The target was arylmalonate decarboxylase from Burkholderiales.

Target sequence: MIPKRIGILIPSTNTSVEADFKWVTSKAVTAHSERLAIPDGAMTPAFLDQMNQDLAAKVASVASASMDLIAYACTSGSFYRGPAWDEQVHALVQRTAHLPCVTTSTAVMDAFQALDIQRISVITPYPQWTNDKLAAYYGQQGMDVLGVHGDVRAAAQGHRAINDQDPDEIIQFALDHFDRDAQALFCSCTAWRAAECVTALEAALGVPVITSNQATIWAALRQLDMLHAAQPLGRLFTRSAVC

Starting minibinder: GMSREEKKEKFVEIMKETYEIIKENGEEENFEELKRKANTPEELEEIFKKIFDEVSEENIELLLNAKNEEGLIYLFSDFVGKYLKKERERERER

Backbone model:
């Protein structure tokens, strides 16, 4: 049987999305990255615009290896520009490569819908401005965002340090900030090693835990009818209502 | 170690220096609300003093020990963003 191939578009400094795909999937599904060049400086709107320049060329490049699906694994564009950005990315991938597309932000919304989640508690490694836009993005799509808490400890060393933040720190931050009225915890950032935390956090909190990379992988595999080829990662992967 | 007043003086100086870096990078457009609230260097300094009084000891130490420009801008953005959010909330309650 020919393996399924997922092209992933990631920020050039991101080392977590590729690692999480490799960890969660099997030989039946491989991920192949095309990188969105990171400009110098801090994460700002101008930074995000520069990272996404020439996106059509990047899509064409990764698609040239005969991908089955393209995953756009960056969420900040969605938060700064709203769902219209996700629609633009989907349209660009269809126009350029004629492939199905997943964006991380829509994958997360799909995960909430699959688990019938409306009220969420959110943690991120982002500064306040990004967290405010995240809350608006999900709120305008009907989510009750009870709070968004940013852990700035890693990014204080530069945004590349988010890749390296110890999962134990992420777990403790989640435990310290989780709103007990929430139906789920959402850990937002494709650079964060949060997928490694899902099992421990679900056990500790007693609710589903959704991470950006978990949802992205889940949505891509679901669209390819390949969920059986992945290790179960939290309640999202084991929920019978998925099919 | 440093007294709280010495920490406050250093914190405010780092915030002022970081804002100059932001301006040199051409990124001050991202801080329009701050610019509207502080028309003079003295007004800006007073805002940074208020931010110090609201930021946790842990986050104060993060700023005092930051090693690079990216980290400084990141922390500046977080601290100013939180302050401005609280200011908008106070204005609504009035």
């Amino acid at each position: 049987m020919i393996p399924k191939r997922i092209g992933i578009l990631i920020p050039s400094t991101n080392t977590s999305v590729e690692a999480d795909f490799k960890w969660v999937t099997s030989k039946a599904v491989t991920a192949h990255s095309e990188r969105l060049a990171i400009p110098d400086g801090a994460m700002t709107p101008a930074f995000l615009d520069q990272m996404n320049q020439d996106l059509a060329a990047k899509v064409a490049s990764v698609a040239s290896a005969s991908m089955d699906l393209i995953a756009y694994a960056c969420t900040s564009g969605s938060f700064y520009r709203g769902p219209a950005w996700d629609e633009q990315v989907h349209a660009l991938v269809q126009r350029t490569a004629h492939l199905p597309c997943v964006t991380t932000s829509t994958a997360v919304m799909d995960a909430f819908q699959a688990l019938d989640i409306q009220r969420i508690s959110v943690i991120t490694p982002y500064p306040q401005w990004t967290n405010d836009k995240l809350a608006a993005y999900y709120g305008q799509q009907g989510m009750d965002v009870l709070g968004v808490h940013g852990d700035v400890r890693a990014a204080a060393q530069g945004h590349r340090a988010i890749n390296d933040q110890d999962p134990d720190e992420i777990i403790q931050f989640a435990l310290d900030h989780f709103d007990r009225d929430a139906q789920a915890l959402f850990c937002s950032c494709t650079a964060w090693r949060a997928a490694e935390c899902v099992t421990a956090l679900e056990a500790a909190l007693g609710v589903p835990v959704i991470t950006s990379n978990q949802a992205t992988i889940w949505a891509a595999l679901r669209q390819l009818d390949m969920l059986h080829a992945a290790q179960p990662l939290g309640r999202l992967f084991t929920r019978s209502a998925v099919c | 170690g440093m007294s709280r007043e010495e920490k406050k003086e250093k914190f405010v100086e780092i915030m002022k220096e970081t804002y100059e870096i932001i301006k040199e990078n051409g990124e001050e457009e991202n801080f329009e609300e701050l610019k509207r609230k502080a028309n003079t260097p003295e007004e800006l300094e007073e805002i940074f003093k208020k931010i110090f009084d609201e930021v946790s000891e842990e986050n104060i130490e993060l700023l005092l020990n930051a090693k690079n420009e990216e980290g400084l801008i990141y922390l500046f953005s977080d601290f100013v963003g939180k302050y401005l959010k609280k200011e908008r909330e106070r204005e609504r309650e009035r």

All structures and changes in binding described here were computed, not measured.

## Step 1: Asn68, Glu70, Lys82

The first mutations were Asn68→Thr, in a binder loop, and Glu70→Ser and Lys82→Arg, in helix 5. Asn68 had hydrogen-bonded to the target's Gln157 backbone, Glu70 had rested against its Gly158 and His159, and Lys82 against its Gln128. Predicted affinity hardly moved, and the starting design remained the parent sequence. Thr68 lost its hydrogen bond, but Ser70 gained one to the His159 backbone, perhaps compensating. Arg82 stayed on Gln128.

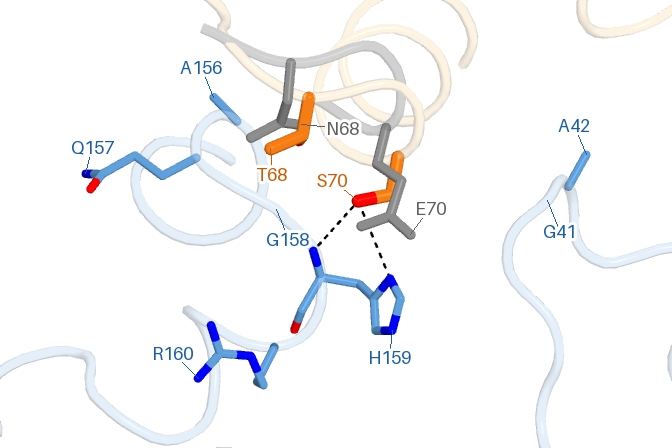
Glu70→Ser and Asn68→Thr near target Gln157, Gly158 and His159, with old side chains gray, new ones orange and target residues blue. In every panel, a dashed line is a polar contact in that particular model; the discussion ignores those that don't recur across predictions.

## Step 2: Gly71, Asp78

Gly71→His and Asp78→Gln both fell in helix 5. Gly71 had grazed target Ala155, Ala156 and Gly158, while Asp78 had contacted target Pro127 and Val152 and hydrogen-bonded to the Gln128 backbone. Predicted affinity decreased sharply. No reliable complex emerged, but either larger side chain could have crowded the interface.

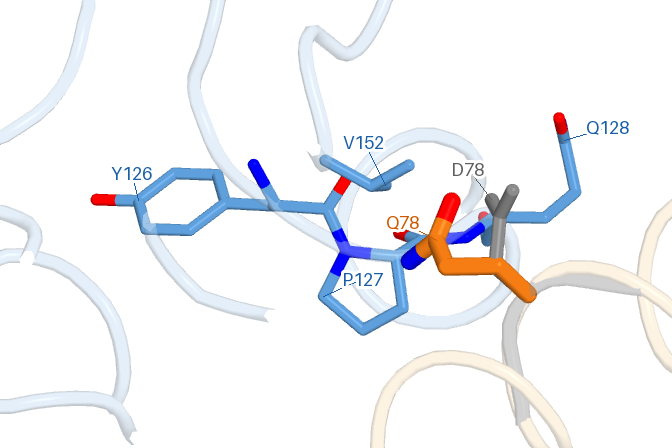
Asp78→Gln, overlaid on the parent pose, near target Pro127, Gln128 and Val152.

## Step 3: Gly71, Leu75

Gly71→Leu replaced the same glycine, and Leu75→His replaced a leucine lying against target Val152 and Ala156. The pair was predicted to be very harmful. The binder's placement became uncertain, plausibly through added bulk at 71 or polarity against a hydrophobic patch at 75.

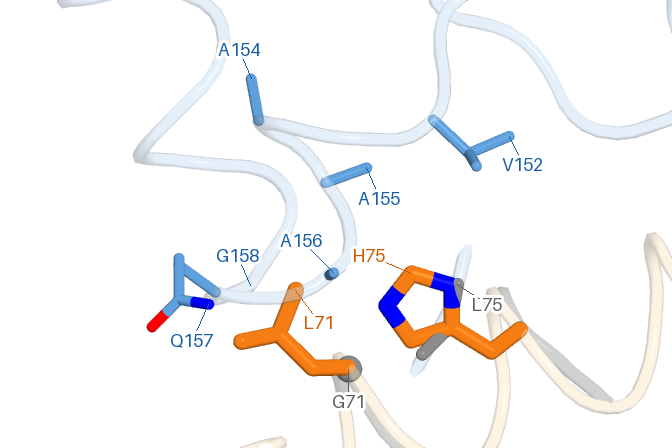
Gly71→Leu and Leu75→His, overlaid on the parent pose, near target Val152 and Ala156.

## Step 4: Glu27, Asp78

Glu27→Gly changed a loop residue that had brushed target Thr44, and Asp78→Tyr replaced the partner of the target's Gln128 backbone. Predicted affinity fell steeply, leaving no trustworthy pose. A ring may not have fitted the aspartate's site, though neither mutation was isolated.

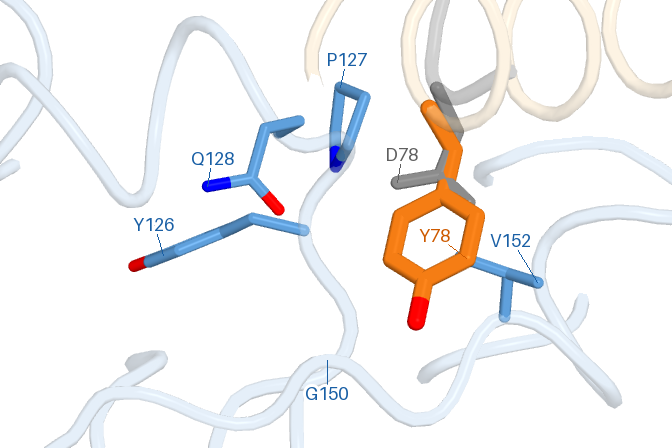
Asp78→Tyr near target Pro127, Gln128 and Val152.

## Step 5: Leu62, Lys82, Lys85

Leu62→Phe, in helix 4, accompanied Lys82→Arg and Lys85→Tyr. Leu62 and Lys82 had contacted target Arg153 and Gln128, respectively, and Lys85 had formed a salt bridge with target Asp132. Predicted affinity decreased greatly, and the pose was unreliable. Arg82 had been tolerated earlier, so suspicion fell on the removed charge or the bulkier Phe62.

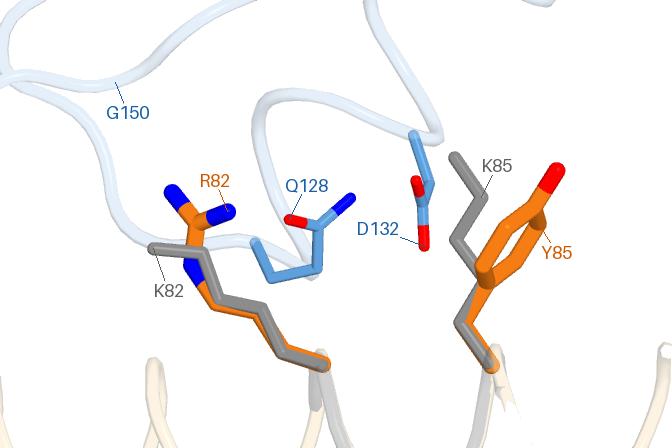
Lys82→Arg and Lys85→Tyr, overlaid on the parent pose, near target Gln128 and Asp132.

## Step 6: Glu70, Ser77

Glu70→Asp shortened the acid beside target Gly158 and His159, and Ser77→Arg enlarged a residue touching target Pro127 and Trp129. They were predicted to be harmless but were not kept. Asp70 hydrogen-bonded to the His159 backbone, while Arg77 held Pro127 but lost Trp129, so gains and losses may have cancelled.

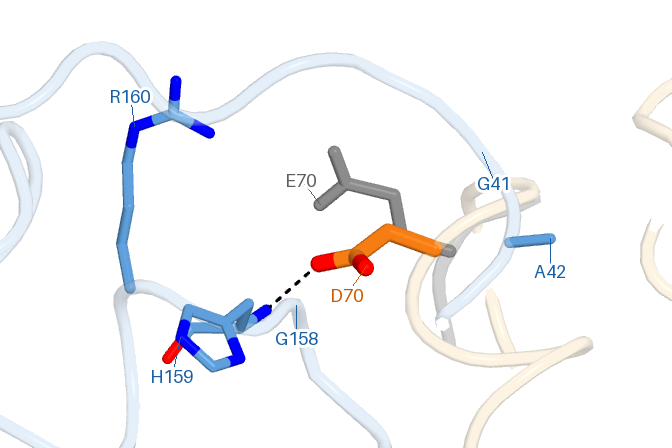
Glu70→Asp near target Gly158 and His159.

## Step 7: Glu70, Lys82

Glu70→Arg reversed the charge beside target His159, and Lys82→Phe replaced the lysine on target Gln128. A large decrease in predicted affinity followed, with no dependable structure. Repulsion from target Arg160 was one possible cause, and a hydrophobic ring beside polar Gln128 another.

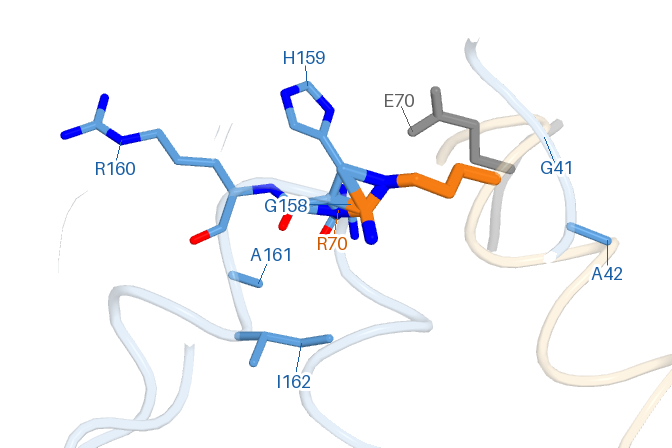
Glu70→Arg near target His159 and Arg160.

## Step 8: Asp78, Lys85

Asp78→Asn and Lys85→Ile neutralized the residues bonded to the target's Gln128 backbone and Asp132, respectively. This was predicted to be severely harmful, and the binder could not be placed with confidence. Asparagine nearly matches aspartate in size, which suggested that charge mattered at one or both positions.

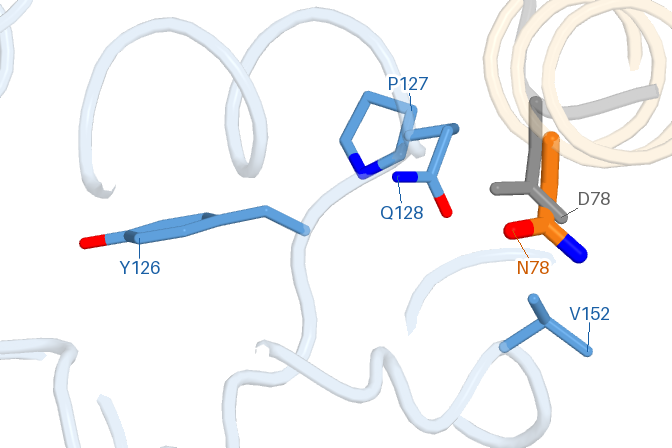
Asp78→Asn near target Pro127 and Gln128.

## Step 9: Glu58, Lys82

Glu58→Tyr, in helix 4, came with Lys82→Asn. Glu58 had only skimmed target Arg153, whereas Lys82 had leaned on target Gln128. Predicted affinity dropped heavily. Without a credible pose, lost attraction to Arg153 and insufficient reach at 82 remained guesses.

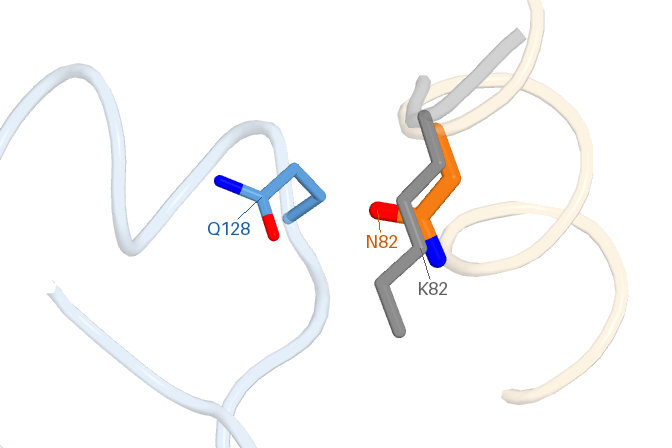
Lys82→Asn near target Gln128.

## Step 10: Asn30, Glu43

Asn30→Asp altered a helix 2 residue in faint contact with target Thr44, Pro45 and Trp129, and Glu43→Lys a helix 3 residue with no lasting target contact. Predicted affinity increased, and both entered the parent sequence. Asp30 lay against Trp129 and hydrogen-bonded to it, despite the like charge of target Asp132 nearby. Binder Glu28 and Phe76 also met Trp129, and Glu28 formed a salt bridge with target Lys133. Fuller enclosure of the tryptophan probably helped.

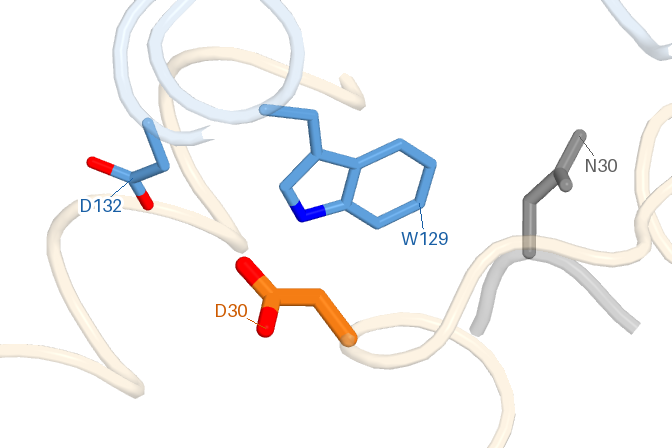
Asn30→Asp near target Trp129 and Asp132, with the old binder overlaid on the new pose.

## Step 11: Glu28, Ser77

Glu28→Pro replaced the loop residue touching target Trp129 and Lys133, and Ser77→Glu the serine on target Pro127 and Trp129. The pair was predicted to be helpful and was carried forward. Glu77 kept both partners, but Pro28 made no stable contact and binder Phe76 left Trp129. The contacts did not explain the gain; proline may have stiffened the loop.

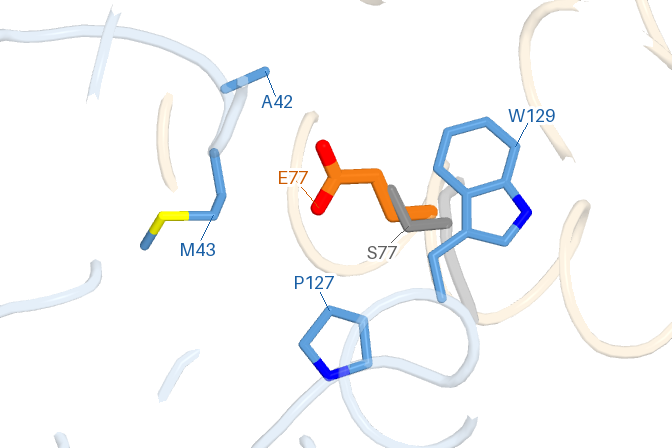
Ser77→Glu near target Pro127 and Trp129.

## Step 12: Asp30, Val80, Gly81

Asp30→Ile and Val80→Phe replaced two residues resting on target Trp129, and Gly81→Met one that had grazed it and target Gln128. Predicted affinity decreased drastically. Met81 reached both target residues, but Ile30 only brushed Trp129, and binder Phe31, Glu77 and Phe80 were off the ring. The added bulk seemed to have disrupted the fit around it.

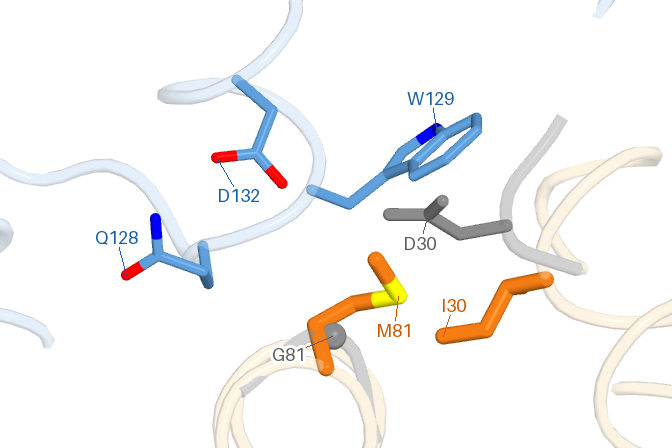
Gly81→Met and Asp30→Ile near target Gln128, Trp129 and Asp132.

## Step 13: Asn25, Glu27

Asn25→Lys, in helix 1, was paired with Glu27→Gly. Asn25 had lightly touched target Thr44, and Glu27 now lay against target Pro45. The mutations were predicted to be harmless, and the parent sequence stood. Both new residues made only glancing contacts. Binder Phe76 regained target Trp129, perhaps offsetting a salt bridge lost between binder Glu70 and target Arg160.

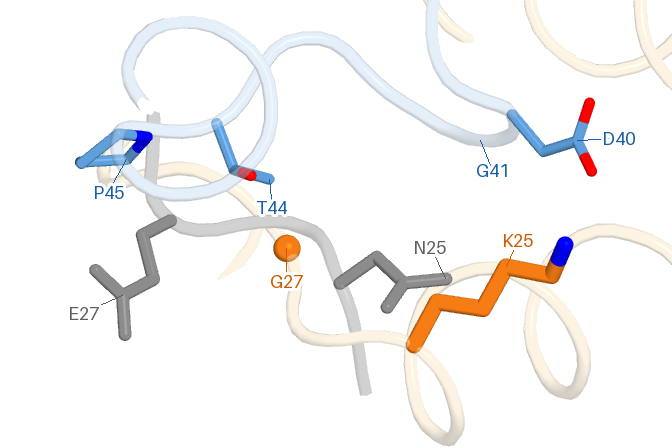
Glu27→Gly and Asn25→Lys near target Gly41, Thr44 and Pro45.

## Step 14: Leu84, Lys85, Arg88

Leu84→Phe, Lys85→Arg and Arg88→Phe lay late in helix 5. Leu84 had skimmed target Trp129, and Lys85 had paired with target Asp132, which Arg88 just reached. The set was predicted to be harmful. Arg85 preserved the salt bridge, but neither phenylalanine found a steady partner, and binder Glu70 lost its bridge to target Arg160. Less positive charge near Asp132 may have contributed.

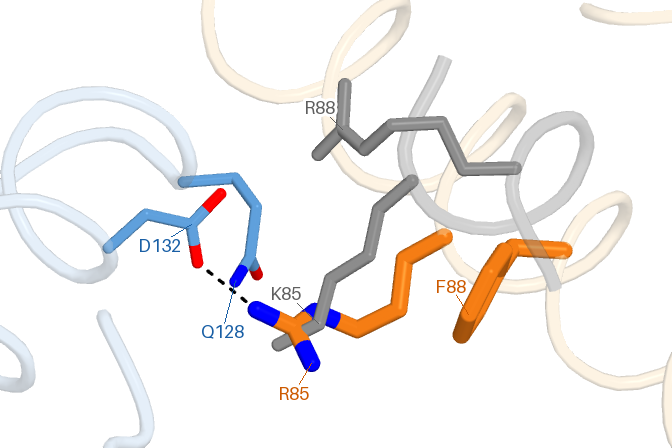
Lys85→Arg and Arg88→Phe near target Gln128 and Asp132.

## Step 15: Glu27, Lys37, Leu72

Glu27→Gly returned with Lys37→Arg in helix 2 and Leu72→His in helix 5. Only Glu27 had consistently touched the target, at Pro45. Predicted affinity increased, and all three joined the parent sequence. Gly27 merely brushed target Thr44, Arg37 and His72 made no lasting contacts, and binder Tyr74 lost a hydrogen bond to target His159. These contacts left the gain unexplained, so an effect within the binder was possible.

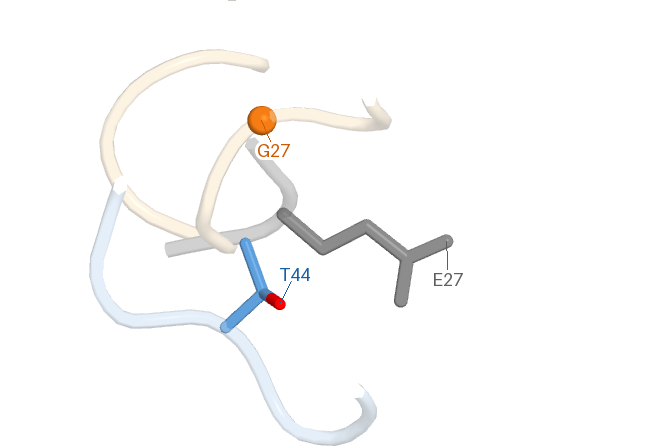
Glu27→Gly near target Thr44, with the old binder overlaid on the new pose.

## Step 16: Gly71, Lys82

Gly71→Ala added a methyl where glycine had grazed target Ala155, Ala156 and Gly158, and Lys82→Arg revisited the contact with target Gln128. Predicted affinity decreased. Arg82 held Gln128 and Ala71 met Ala156, but binder Glu70 lost its hydrogen bond to target His159, and binder Tyr74 traded packing on His159 for a bond to the target's Pro125 backbone. Even a methyl may have nudged the helix, consistent with steps 2 and 3.

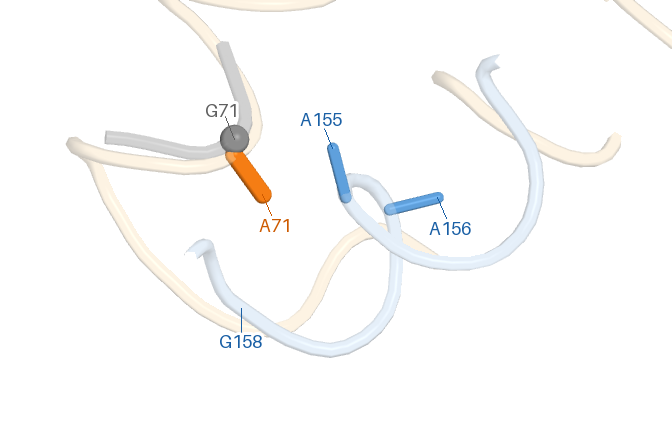
Gly71→Ala near target Ala155, Ala156 and Gly158.

## Step 17: Pro28, His72

Pro28→Glu and His72→Leu restored two starting residues. Pro28 had by now settled against target Trp129, while His72 had no regular target partner. The reversal was predicted to be harmful. Glu28 still touched Trp129, Leu72 found no partner, and binder Tyr74 exchanged packing on target His159 for a hydrogen bond. The cause was unclear, but Pro28, His72 or both apparently mattered.

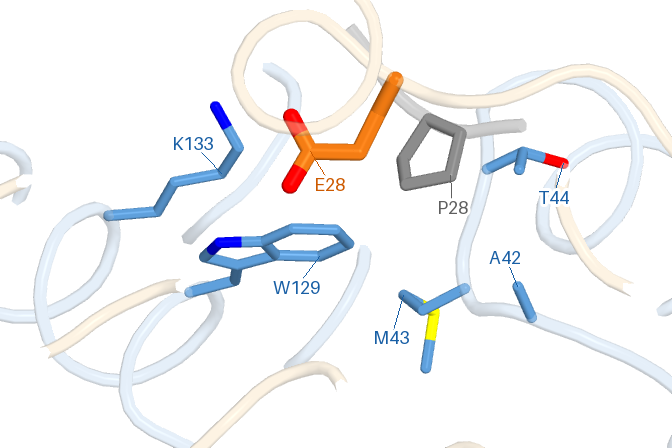
Pro28→Glu near target Trp129 and Lys133.

## What the predictions favored

The best design came from step 15 and was predicted to bind far better than the start. It carried Glu27→Gly, Glu28→Pro, Asn30→Asp, Lys37→Arg, Glu43→Lys, Leu72→His and Ser77→Glu.

Final sequence: GMSREEKKEKFVEIMKETYEIIKENGGPEDFEELKRRANTPEKLEEIFKKIFDEVSEENIELLLNAKNEEGHIYLFEDFVGKYLKKERERERER

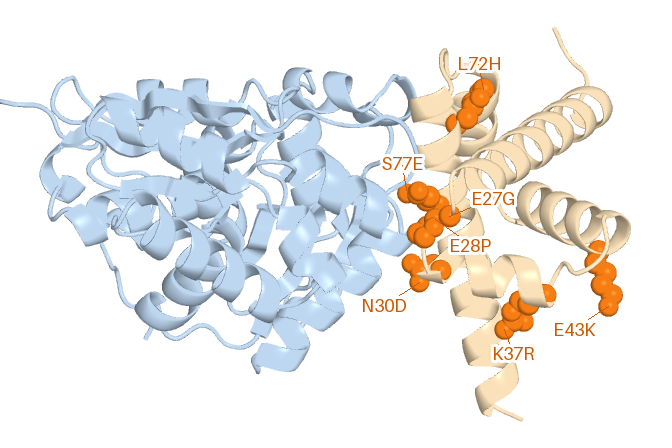
The final complex, with the target pale blue, the binder pale orange and side chains differing from the start as orange spheres.

Binder helix 5 carried most of this confidently modelled interface. The predictions favored hydrophobic side chains at its center: Ile73 on target Gly41 and Ala42, Tyr74 on target Tyr126, Pro127, Ala155 and His159, and Leu75 on target Val152 and Ala156. Around these they favored a hydrogen-bond acceptor at 70 for the target's His159 backbone, glycine at 71, aspartate at 78 for its Gln128 backbone, a long basic residue at 82, and a positive charge at 85 for its Asp132.

They also favored surrounding target Trp129 with binder Pro28, Asp30, Phe31, Phe76, Glu77 and Val80, with Glu29 bridging to target Lys133. They disfavored variants that enlarged binder Gly71, replaced Asp78, removed the charge at 82 or 85, or added bulk at 80 and 81. Because mutations always came in groups, each preference remained an inference.